A phenylalanine lies on a strand of Hfq, the bacterial RNA-binding protein that is our target. Around its aromatic ring, strands and loops present leucines, valines, a tyrosine and a few polar and charged residues to the binder, a nanobody of 124 residues. The structures described here are models, and every effect on binding comes from a calculation, not from an experiment.

The target sequence: MQDPFLNTLRREKVPVTVFLVNGIKLQGVITSFDNYCLLLKNSVTQLVFKHAISTVMPSRNIHTGDEHHRDERPAPRSESSAPKDKE

The starting nanobody: QVQLVESGGGLVQAGGSLKVSCAASGRSVSDYIMAWFRQAPGKEREFVSGIVRGSLLAYADSVKGRFTISRDNTKNTVSLQMDSLKPEDTAVYYCAAAPRRPPNIDDPSNYDYWGQGTQVTVSS

The two are predicted to dock like this:
Amino acid sequence: MQDPFLNTLRREKVPVTVFLVNGIKLQGVITSFDNYCLLLKNSVTQLVFKHAISTVMPSRNIHTGDEHHRDERPAPRSESSAPKDKE
Amino acid sequence: QVQLVESGGGLVQAGGSLKVSCAASGRSVSDYIMAWFRQAPGKEREFVSGIVRGSLLAYADSVKGRFTISRDNTKNTVSLQMDSLKPEDTAVYYCAAAPRRPPNIDDPSNYDYWGQGTQVTVSS
């Protein structure tokens, strides 16, 4: 099941800043993602693991039709409080 | 160590289609990031397409919308379906495998294992 927030960013090609948990930030467009990682493209295509991500910040406002709130931090360990997603 | 063998290359007219395949042995293709690169005479090897896990796909801008990468874990193969071929697509196509954590998947220096290539020629 795809994350509606990430899917909107990918579909609309919204430039994002991806903040990593180690303090590094990356910029680009999300071209693909699954439950564990995403591909971020600028002049190169980078593989970014979701557990290494602190926050995904869109460069502009977006609206996901299915959710009334956005979580800009991808879960470093699947941010839902469901125990299965903690790591 | 994984060994890669490409097949399916050939001569095709512009606008036509061709499918190249990469058979892996020694290790599962699911253990690697798998990619296709191509090299035309006198040019550097360039990224064409890559697959990370079953659903993460990447394409070079020059082939996006025309080429489709796929992976078959049961047959231990990776394939590239090439549609709407142009003379500019003429090249030797190489299958490559890299550890699951290369920093850039479109950089050939990050790939440890390579096939010997299969020639694709697109005539006008």

Residues are numbered sequentially along each chain, not by an antibody scheme. At the start, the nanobody's CDR2 loop covers the target's Ser32, Phe33, Asp34, Tyr36, Cys37, Leu39 and Leu47, while CDR3 meets Leu39, Val44, Thr45 and that phenylalanine, Phe49. Each round changes the nanobody and compares the result with the working design, the best version so far.

In round 1, Ile33Arg is examined, and predicted binding is diminished by it. The nanobody's Ile33, in CDR1, only grazes the target's Leu47. The arginine variant cannot be placed on the target with confidence, so its contacts are unknown, but a long, charged side chain is plausibly a poor neighbor for leucine.

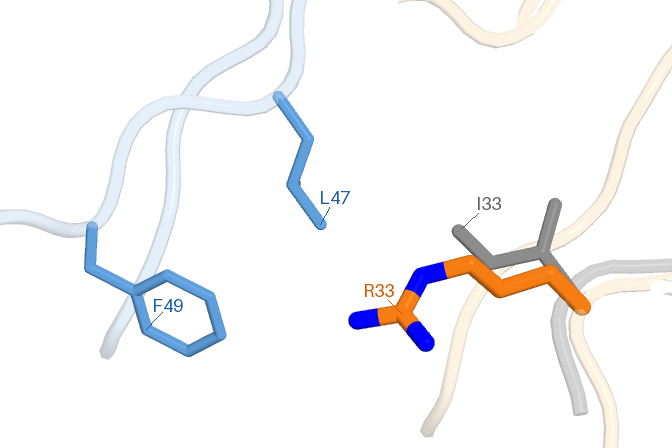
Ile33Arg beside the target's Leu47 and Phe49, with the old side chain gray, the new one orange and target residues blue. In every panel, a dashed line is a polar contact in that particular model; the text follows the consensus of the predictions, so the two can differ.

Round 2 pairs Ala58Leu with Arg101Asn: a worse binder, by prediction. Ala58 in CDR2 sits at the fringe of the target's Leu39, and Arg101 in CDR3 rests against Phe49. Leucine may crowd the first spot, or asparagine may be too short for the second. With no reliable model of the complex, neither change can be singled out.

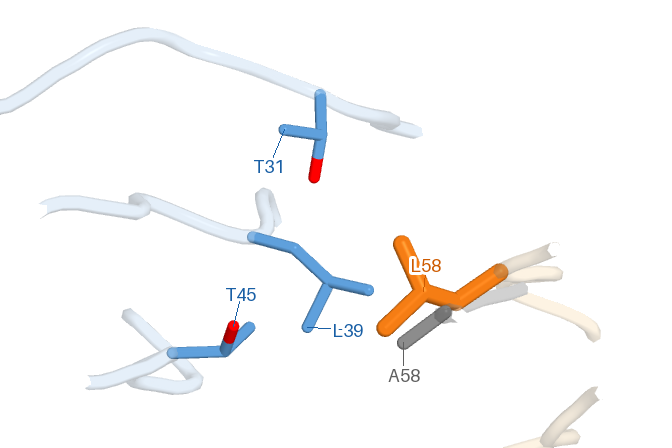
Ala58Leu with the target's Thr31, Leu39 and Thr45.

Once Ala58Met and Asp106Ile are made in round 3, the modelled interaction is undermined. Asp106 in CDR3 touches the target's Val44 and Thr45 and hydrogen-bonds to the Thr45 backbone, which an isoleucine side chain cannot do. Position 58 also grows again, so either change could be responsible, and the variant's placement is uncertain.

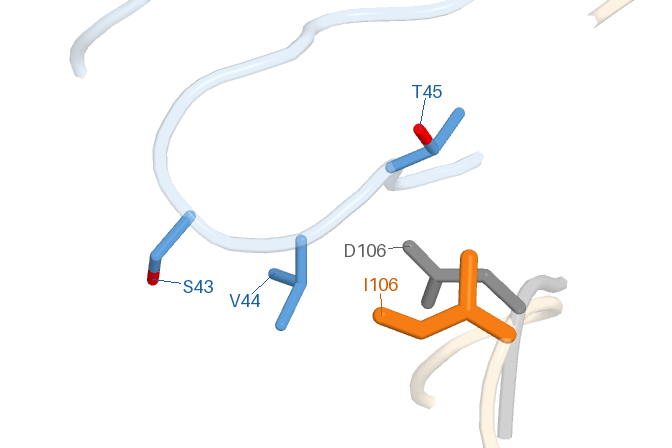
Asp106Ile, laid onto the earlier design's pose, with the target's Ser43, Val44 and Thr45.

With Ile105Gln in round 4, the binder is expected to grip the target more loosely than the working design does. Ile105 in CDR3 has two jobs: its side chain nestles against the target's Leu39 and Thr45, and its backbone hydrogen-bonds to that of Thr45. No trustworthy pose emerges for glutamine, whose polar amide probably suits this greasy spot poorly.

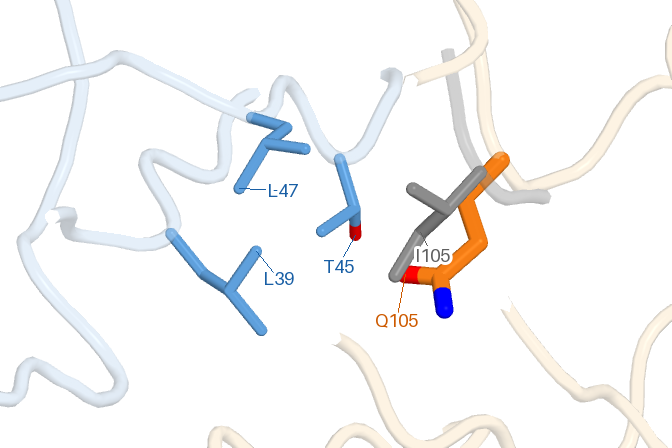
Ile105Gln, laid onto the earlier design's pose, with the target's Leu39, Thr45 and Leu47.

Engineered into the working design in round 5, Arg53Ser and Ile105Tyr loosen predicted binding. Arg53 in CDR2 forms a salt bridge with the target's Asp34 and leans on Tyr36. Serine has neither that charge nor that reach, and tyrosine brings a bulky ring to the space isoleucine fills. Both are plausible costs, but the model is too uncertain to show either.

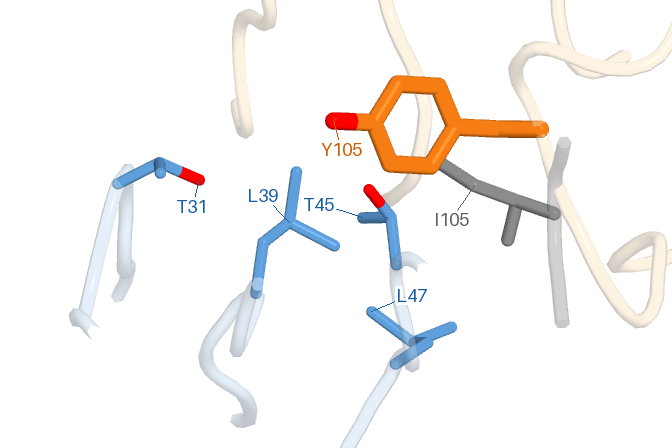
Ile105Tyr with the target's Thr31, Leu39, Thr45 and Leu47.

Round 6 examines Leu56Asn, and computed binding is diminished. Leu56 in CDR2 lies among the target's Ser32, Phe33, Cys37 and Leu39. Asparagine is similar in size but polar, and burying its amide here would likely be costly, although the variant yields no dependable pose. The starting nanobody remains the working design.

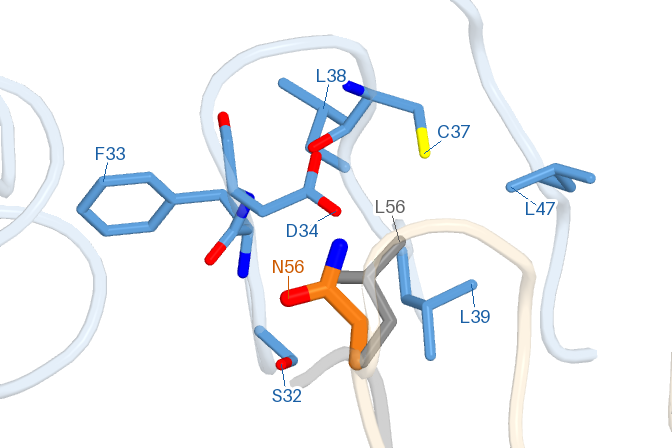
Leu56Asn, laid onto the earlier design's pose, amid the target's Ser32, Phe33, Cys37 and Leu39.

Round 7 combines Pro102Met and Asn104Val in CDR3: a far better binder, by prediction. Position 102 only brushes the target's Leu47 before and after, and position 104 keeps its contact with Val44. The partners alone therefore do not explain the gain. Valine may be a better hydrophobic match for Val44 and favors an extended backbone, while removing proline frees the loop, but this round cannot divide the credit. Both changes enter the working design.

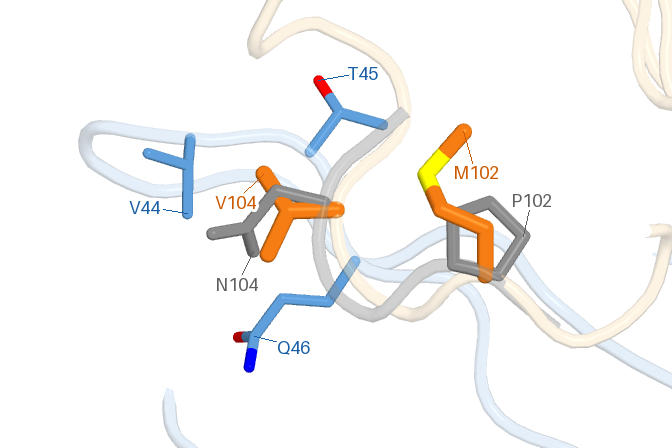
Asn104Val and Pro102Met, with the target's Val44, Thr45 and Gln46.

Once Ile105Ala and Asp106Asn are made in round 8, the predicted interaction is severely undermined. In the working design, Ile105 covers the target's Leu39 and Thr45, and Asp106 now has a further hydrogen bond to Thr45. Alanine removes most of a hydrophobic side chain and asparagine removes a charge. Either could matter, and the variant cannot be positioned reliably.

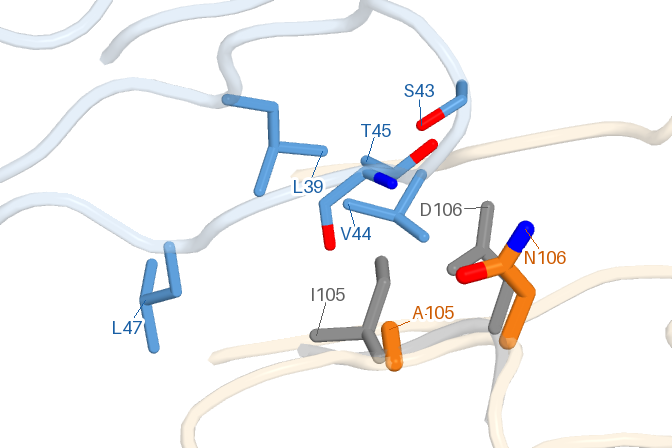
Asp106Asn and Ile105Ala, laid onto the earlier design's pose, with the target's Leu39, Ser43, Val44 and Thr45.

With Ile105Leu in round 9, the binder is expected to hold the target more loosely than the working design does. Leucine keeps the backbone hydrogen bond and the contact with the target's Thr45, but touches Leu47 in place of Leu39. Elsewhere, the nanobody's Arg101 leaves Phe49 and Asp106 loses a hydrogen bond to Thr45. Since leucine and isoleucine are isomers, shape seems to matter here as well as hydrophobicity.

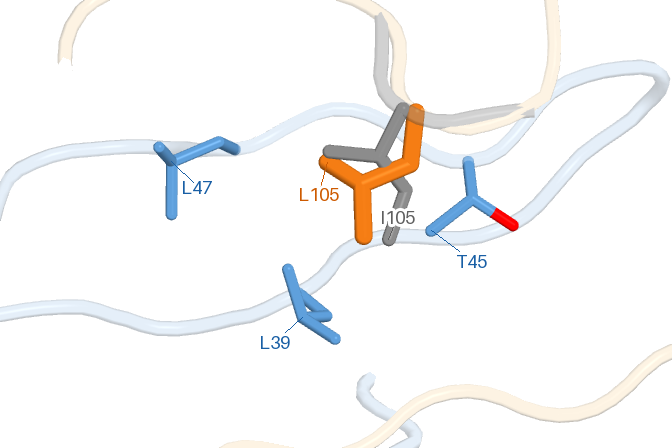
Ile105Leu with the target's Leu39, Thr45 and Leu47.

Introduced together in round 10, Arg53Tyr and Leu57Lys loosen modelled binding. Tyrosine gives up the salt bridge to the target's Asp34 and the contact with Tyr36, settling against Leu47 and Phe49 instead. Leu57 in CDR2 only skims Ser32 and Leu39, whereas lysine meets Glu87 at the far end of the target chain. The lost salt bridge is a reasonable suspect, though it is not tested alone.

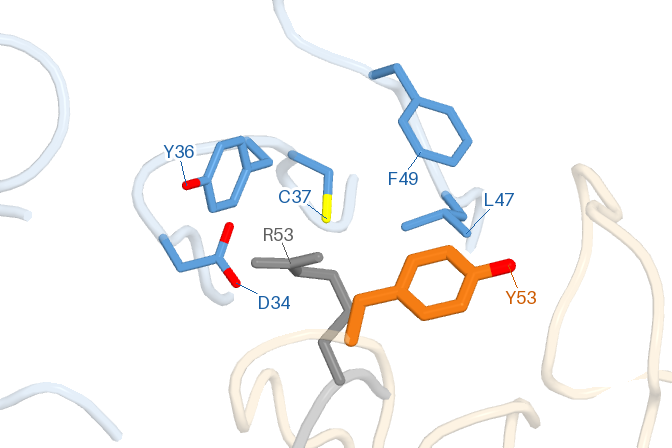
Arg53Tyr with the target's Asp34, Tyr36, Leu47 and Phe49.

In round 11, Arg100Leu is examined, and predicted binding is enhanced by it. Both side chains at this CDR3 position make only glancing contact with the target's Leu47 and Phe49, and the neighboring Arg101 actually loses its contact with Phe49. The contacts do not account for the gain, though shedding a charge near a hydrophobic surface may help. Leu100 is carried forward.

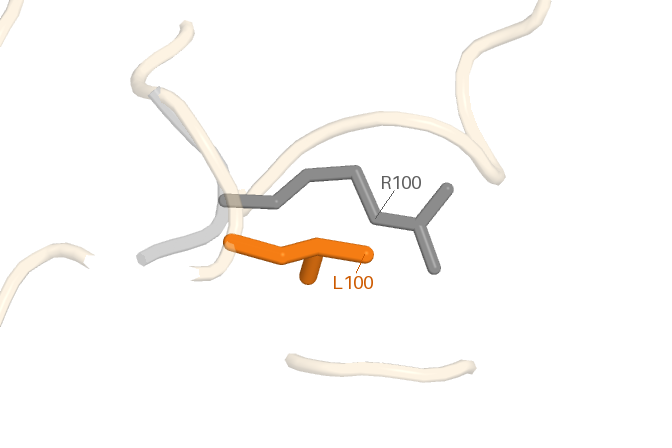
Arg100Leu, with no target residue close enough to be drawn.

Round 12 tries Leu56Val: essentially no change in computed binding. Valine keeps leucine's contacts with the target's Ser32, Phe33, Asp34, Cys37 and Leu39, giving up only Leu38, while the nanobody's Leu57 gains a backbone hydrogen bond to Ser32. A smaller side chain is apparently tolerated if it stays hydrophobic. With nothing gained overall, Leu56 stays.

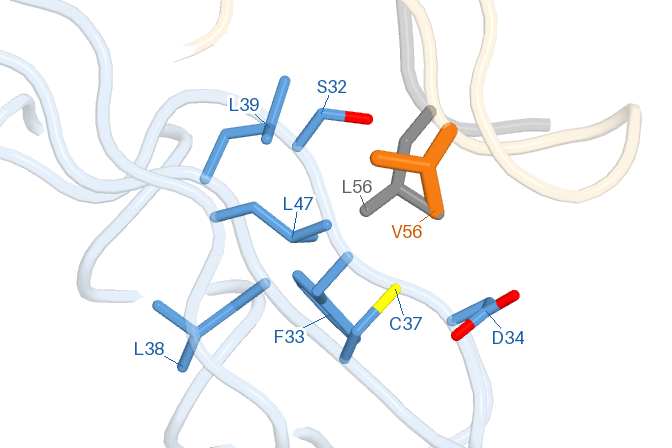
Leu56Val amid the target's Ser32, Phe33, Asp34, Cys37, Leu38 and Leu39.

Once Pro103Met is made in round 13, the predicted interaction is greatly strengthened. Both residues at this CDR3 position form a backbone-to-backbone hydrogen bond with the target's Leu47, so the differences lie elsewhere. The nanobody's Leu100 now rests on Phe49 and Met102 reaches Ala52, although hydrogen bonds from Ser55 to the target's Asp34 and from Asp106 to Thr45 are lost. Removing the rigid proline may let the loop settle more closely onto the target. Met103 joins the working design.

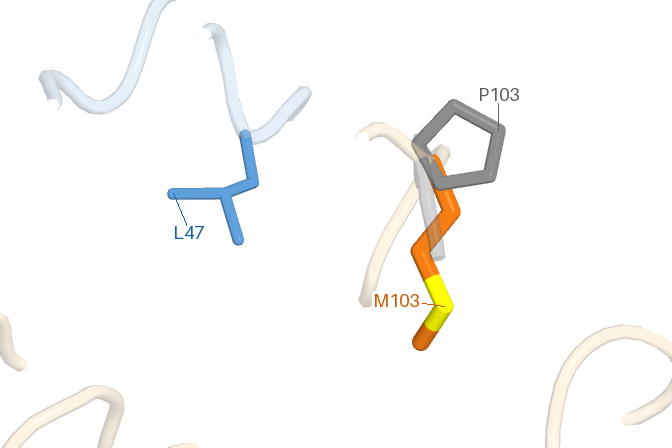
Pro103Met next to the target's Leu47.

With Met102Ser in round 14, the binder is expected to grip about as tightly as the working design does. Methionine lies against the target's Val48, Phe49 and Ala52, while serine hydrogen-bonds to the Phe49 backbone instead. The nanobody's framework residue Asp61 gains a salt bridge to Lys41, but Leu100 leaves Phe49 and Ile105 leaves Leu39. These exchanges seem to cancel, and Met102 is kept.

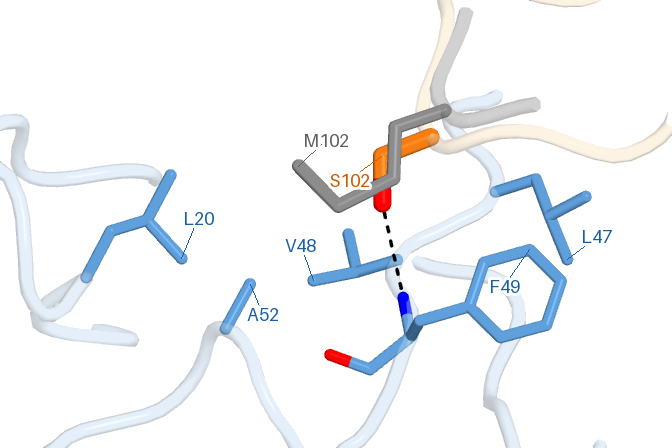
Met102Ser with the target's Val48, Phe49 and Ala52.

Engineered into the working design in round 15, Ile105Ser sharply loosens predicted binding. The backbone hydrogen bond to the target's Thr45 survives, but the side-chain packing against Leu39 and Thr45 disappears, as does Leu100's contact with Phe49. That bond alone appears insufficient. Considering every replacement so far, this position seems to need isoleucine's particular combination of size, branching and hydrophobicity.

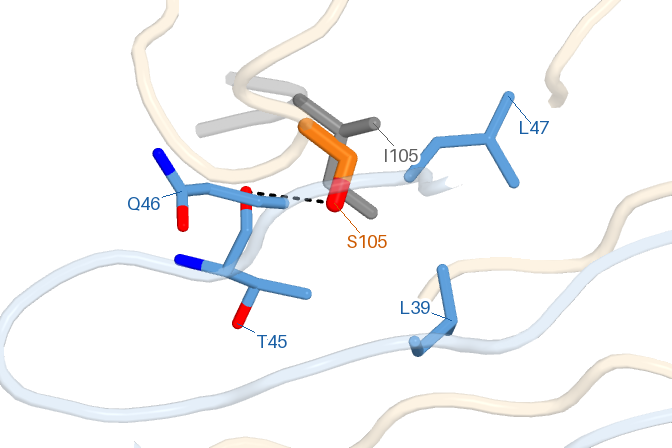
Ile105Ser with the target's Leu39, Thr45, Gln46 and Leu47.

Round 16 examines Leu57Phe, and modelled binding is practically unaffected. Like leucine, phenylalanine stays at the margin of the target's Ser32 and Leu39, so the larger ring finds little to cover. Nearby, the nanobody's Ser55 regains its hydrogen bond to the target's Asp34, while Arg53 loses its close packing with that residue. Leu57 is retained.

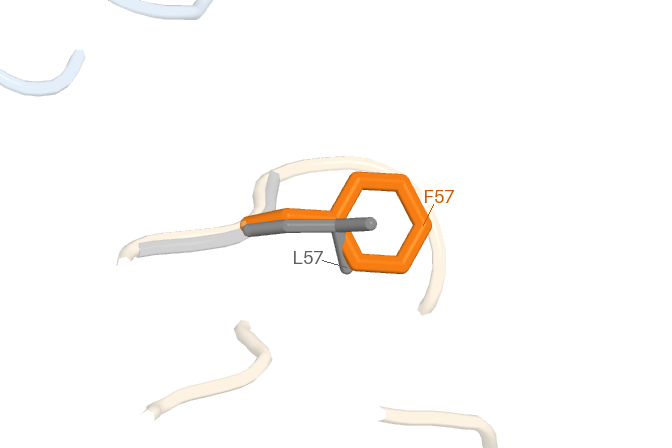
Leu57Phe, with no target residue near enough to be shown.

Round 17 tries Leu56Arg: a far worse binder, by prediction. Leucine contacts the target's Phe33, Asp34, Cys37, Leu38 and Leu39, of which arginine keeps only Leu39. The nanobody shifts on the target, and Arg53 no longer fits snugly against Asp34. Together with the asparagine and valine results, this suggests a patch that wants a compact, nonpolar side chain, despite the acidic residue at its edge.

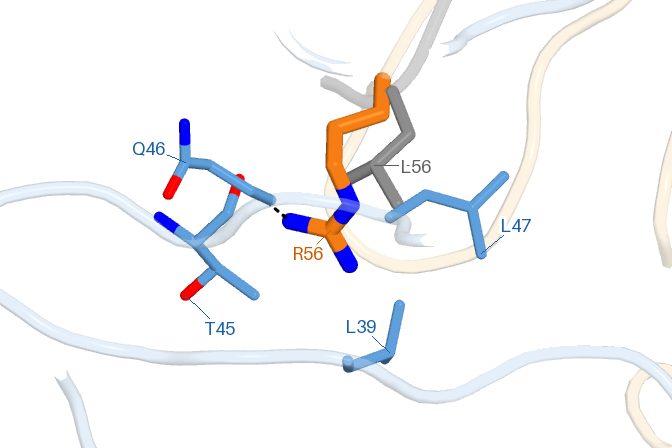
Leu56Arg, with the old binder laid onto the new pose, beside the target's Leu39, Thr45, Gln46 and Leu47.

Once Met102Pro is made in round 18, the predicted interaction is preserved much as in the working design. The original proline touches the target's Phe49 but misses Val48 and Ala52, at no evident cost. This hints that Asn104Val supplies most of the gain in round 7, although the loop has changed since then and valine is never tested alone. Met102 stays.

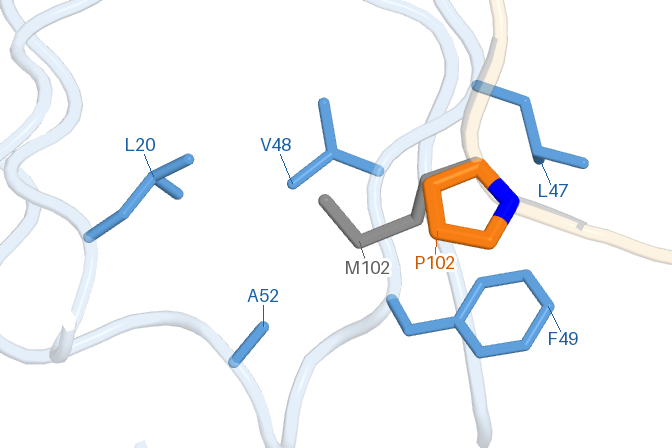
Met102Pro with the target's Val48, Phe49 and Ala52.

The best design overall is the one from round 13, carrying Arg100Leu, Pro102Met, Pro103Met and Asn104Val, all in CDR3. Its interface is modelled with confidence, and it is predicted to bind far better than the starting nanobody.

Its sequence: QVQLVESGGGLVQAGGSLKVSCAASGRSVSDYIMAWFRQAPGKEREFVSGIVRGSLLAYADSVKGRFTISRDNTKNTVSLQMDSLKPEDTAVYYCAAAPLRMMVIDDPSNYDYWGQGTQVTVSS

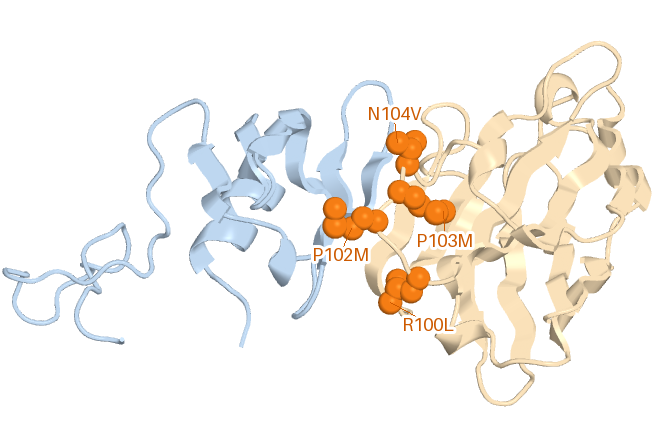
The whole final complex, with the target pale blue, the binder pale orange and the side chains that differ from the start as orange spheres.

For this target, the predictions favor a binder built on two hydrophobic anchors. One is isoleucine at position 105, against the target's Leu39 and Thr45, where even leucine falls short. The other is leucine or valine at position 56, on the patch around Phe33, Cys37 and Leu39. The nanobody's Ile33 and Val52 add nonpolar contact with the target's Leu47.

They also favor a largely nonpolar CDR3 that hydrogen-bonds through its backbone, from position 103 to the target's Leu47 and from 105 to Thr45. Leucine at 100 lies by Phe49, methionine is preferred to proline at 103, and valine at 104 meets Val44 and Gln46. Position 102 is permissive, accepting methionine, serine or proline, and 57 takes leucine or phenylalanine. Arg53, paired with the target's Asp34, and Asp106, bonded to the Thr45 backbone, seem worth keeping, though each is only replaced alongside another change.

What the predictions disfavor is a polar or charged side chain at 56, arginine at 33, and a smaller, polar or differently shaped residue at 105. Enlarging Ala58 also deserves caution, though that evidence comes only from paired changes.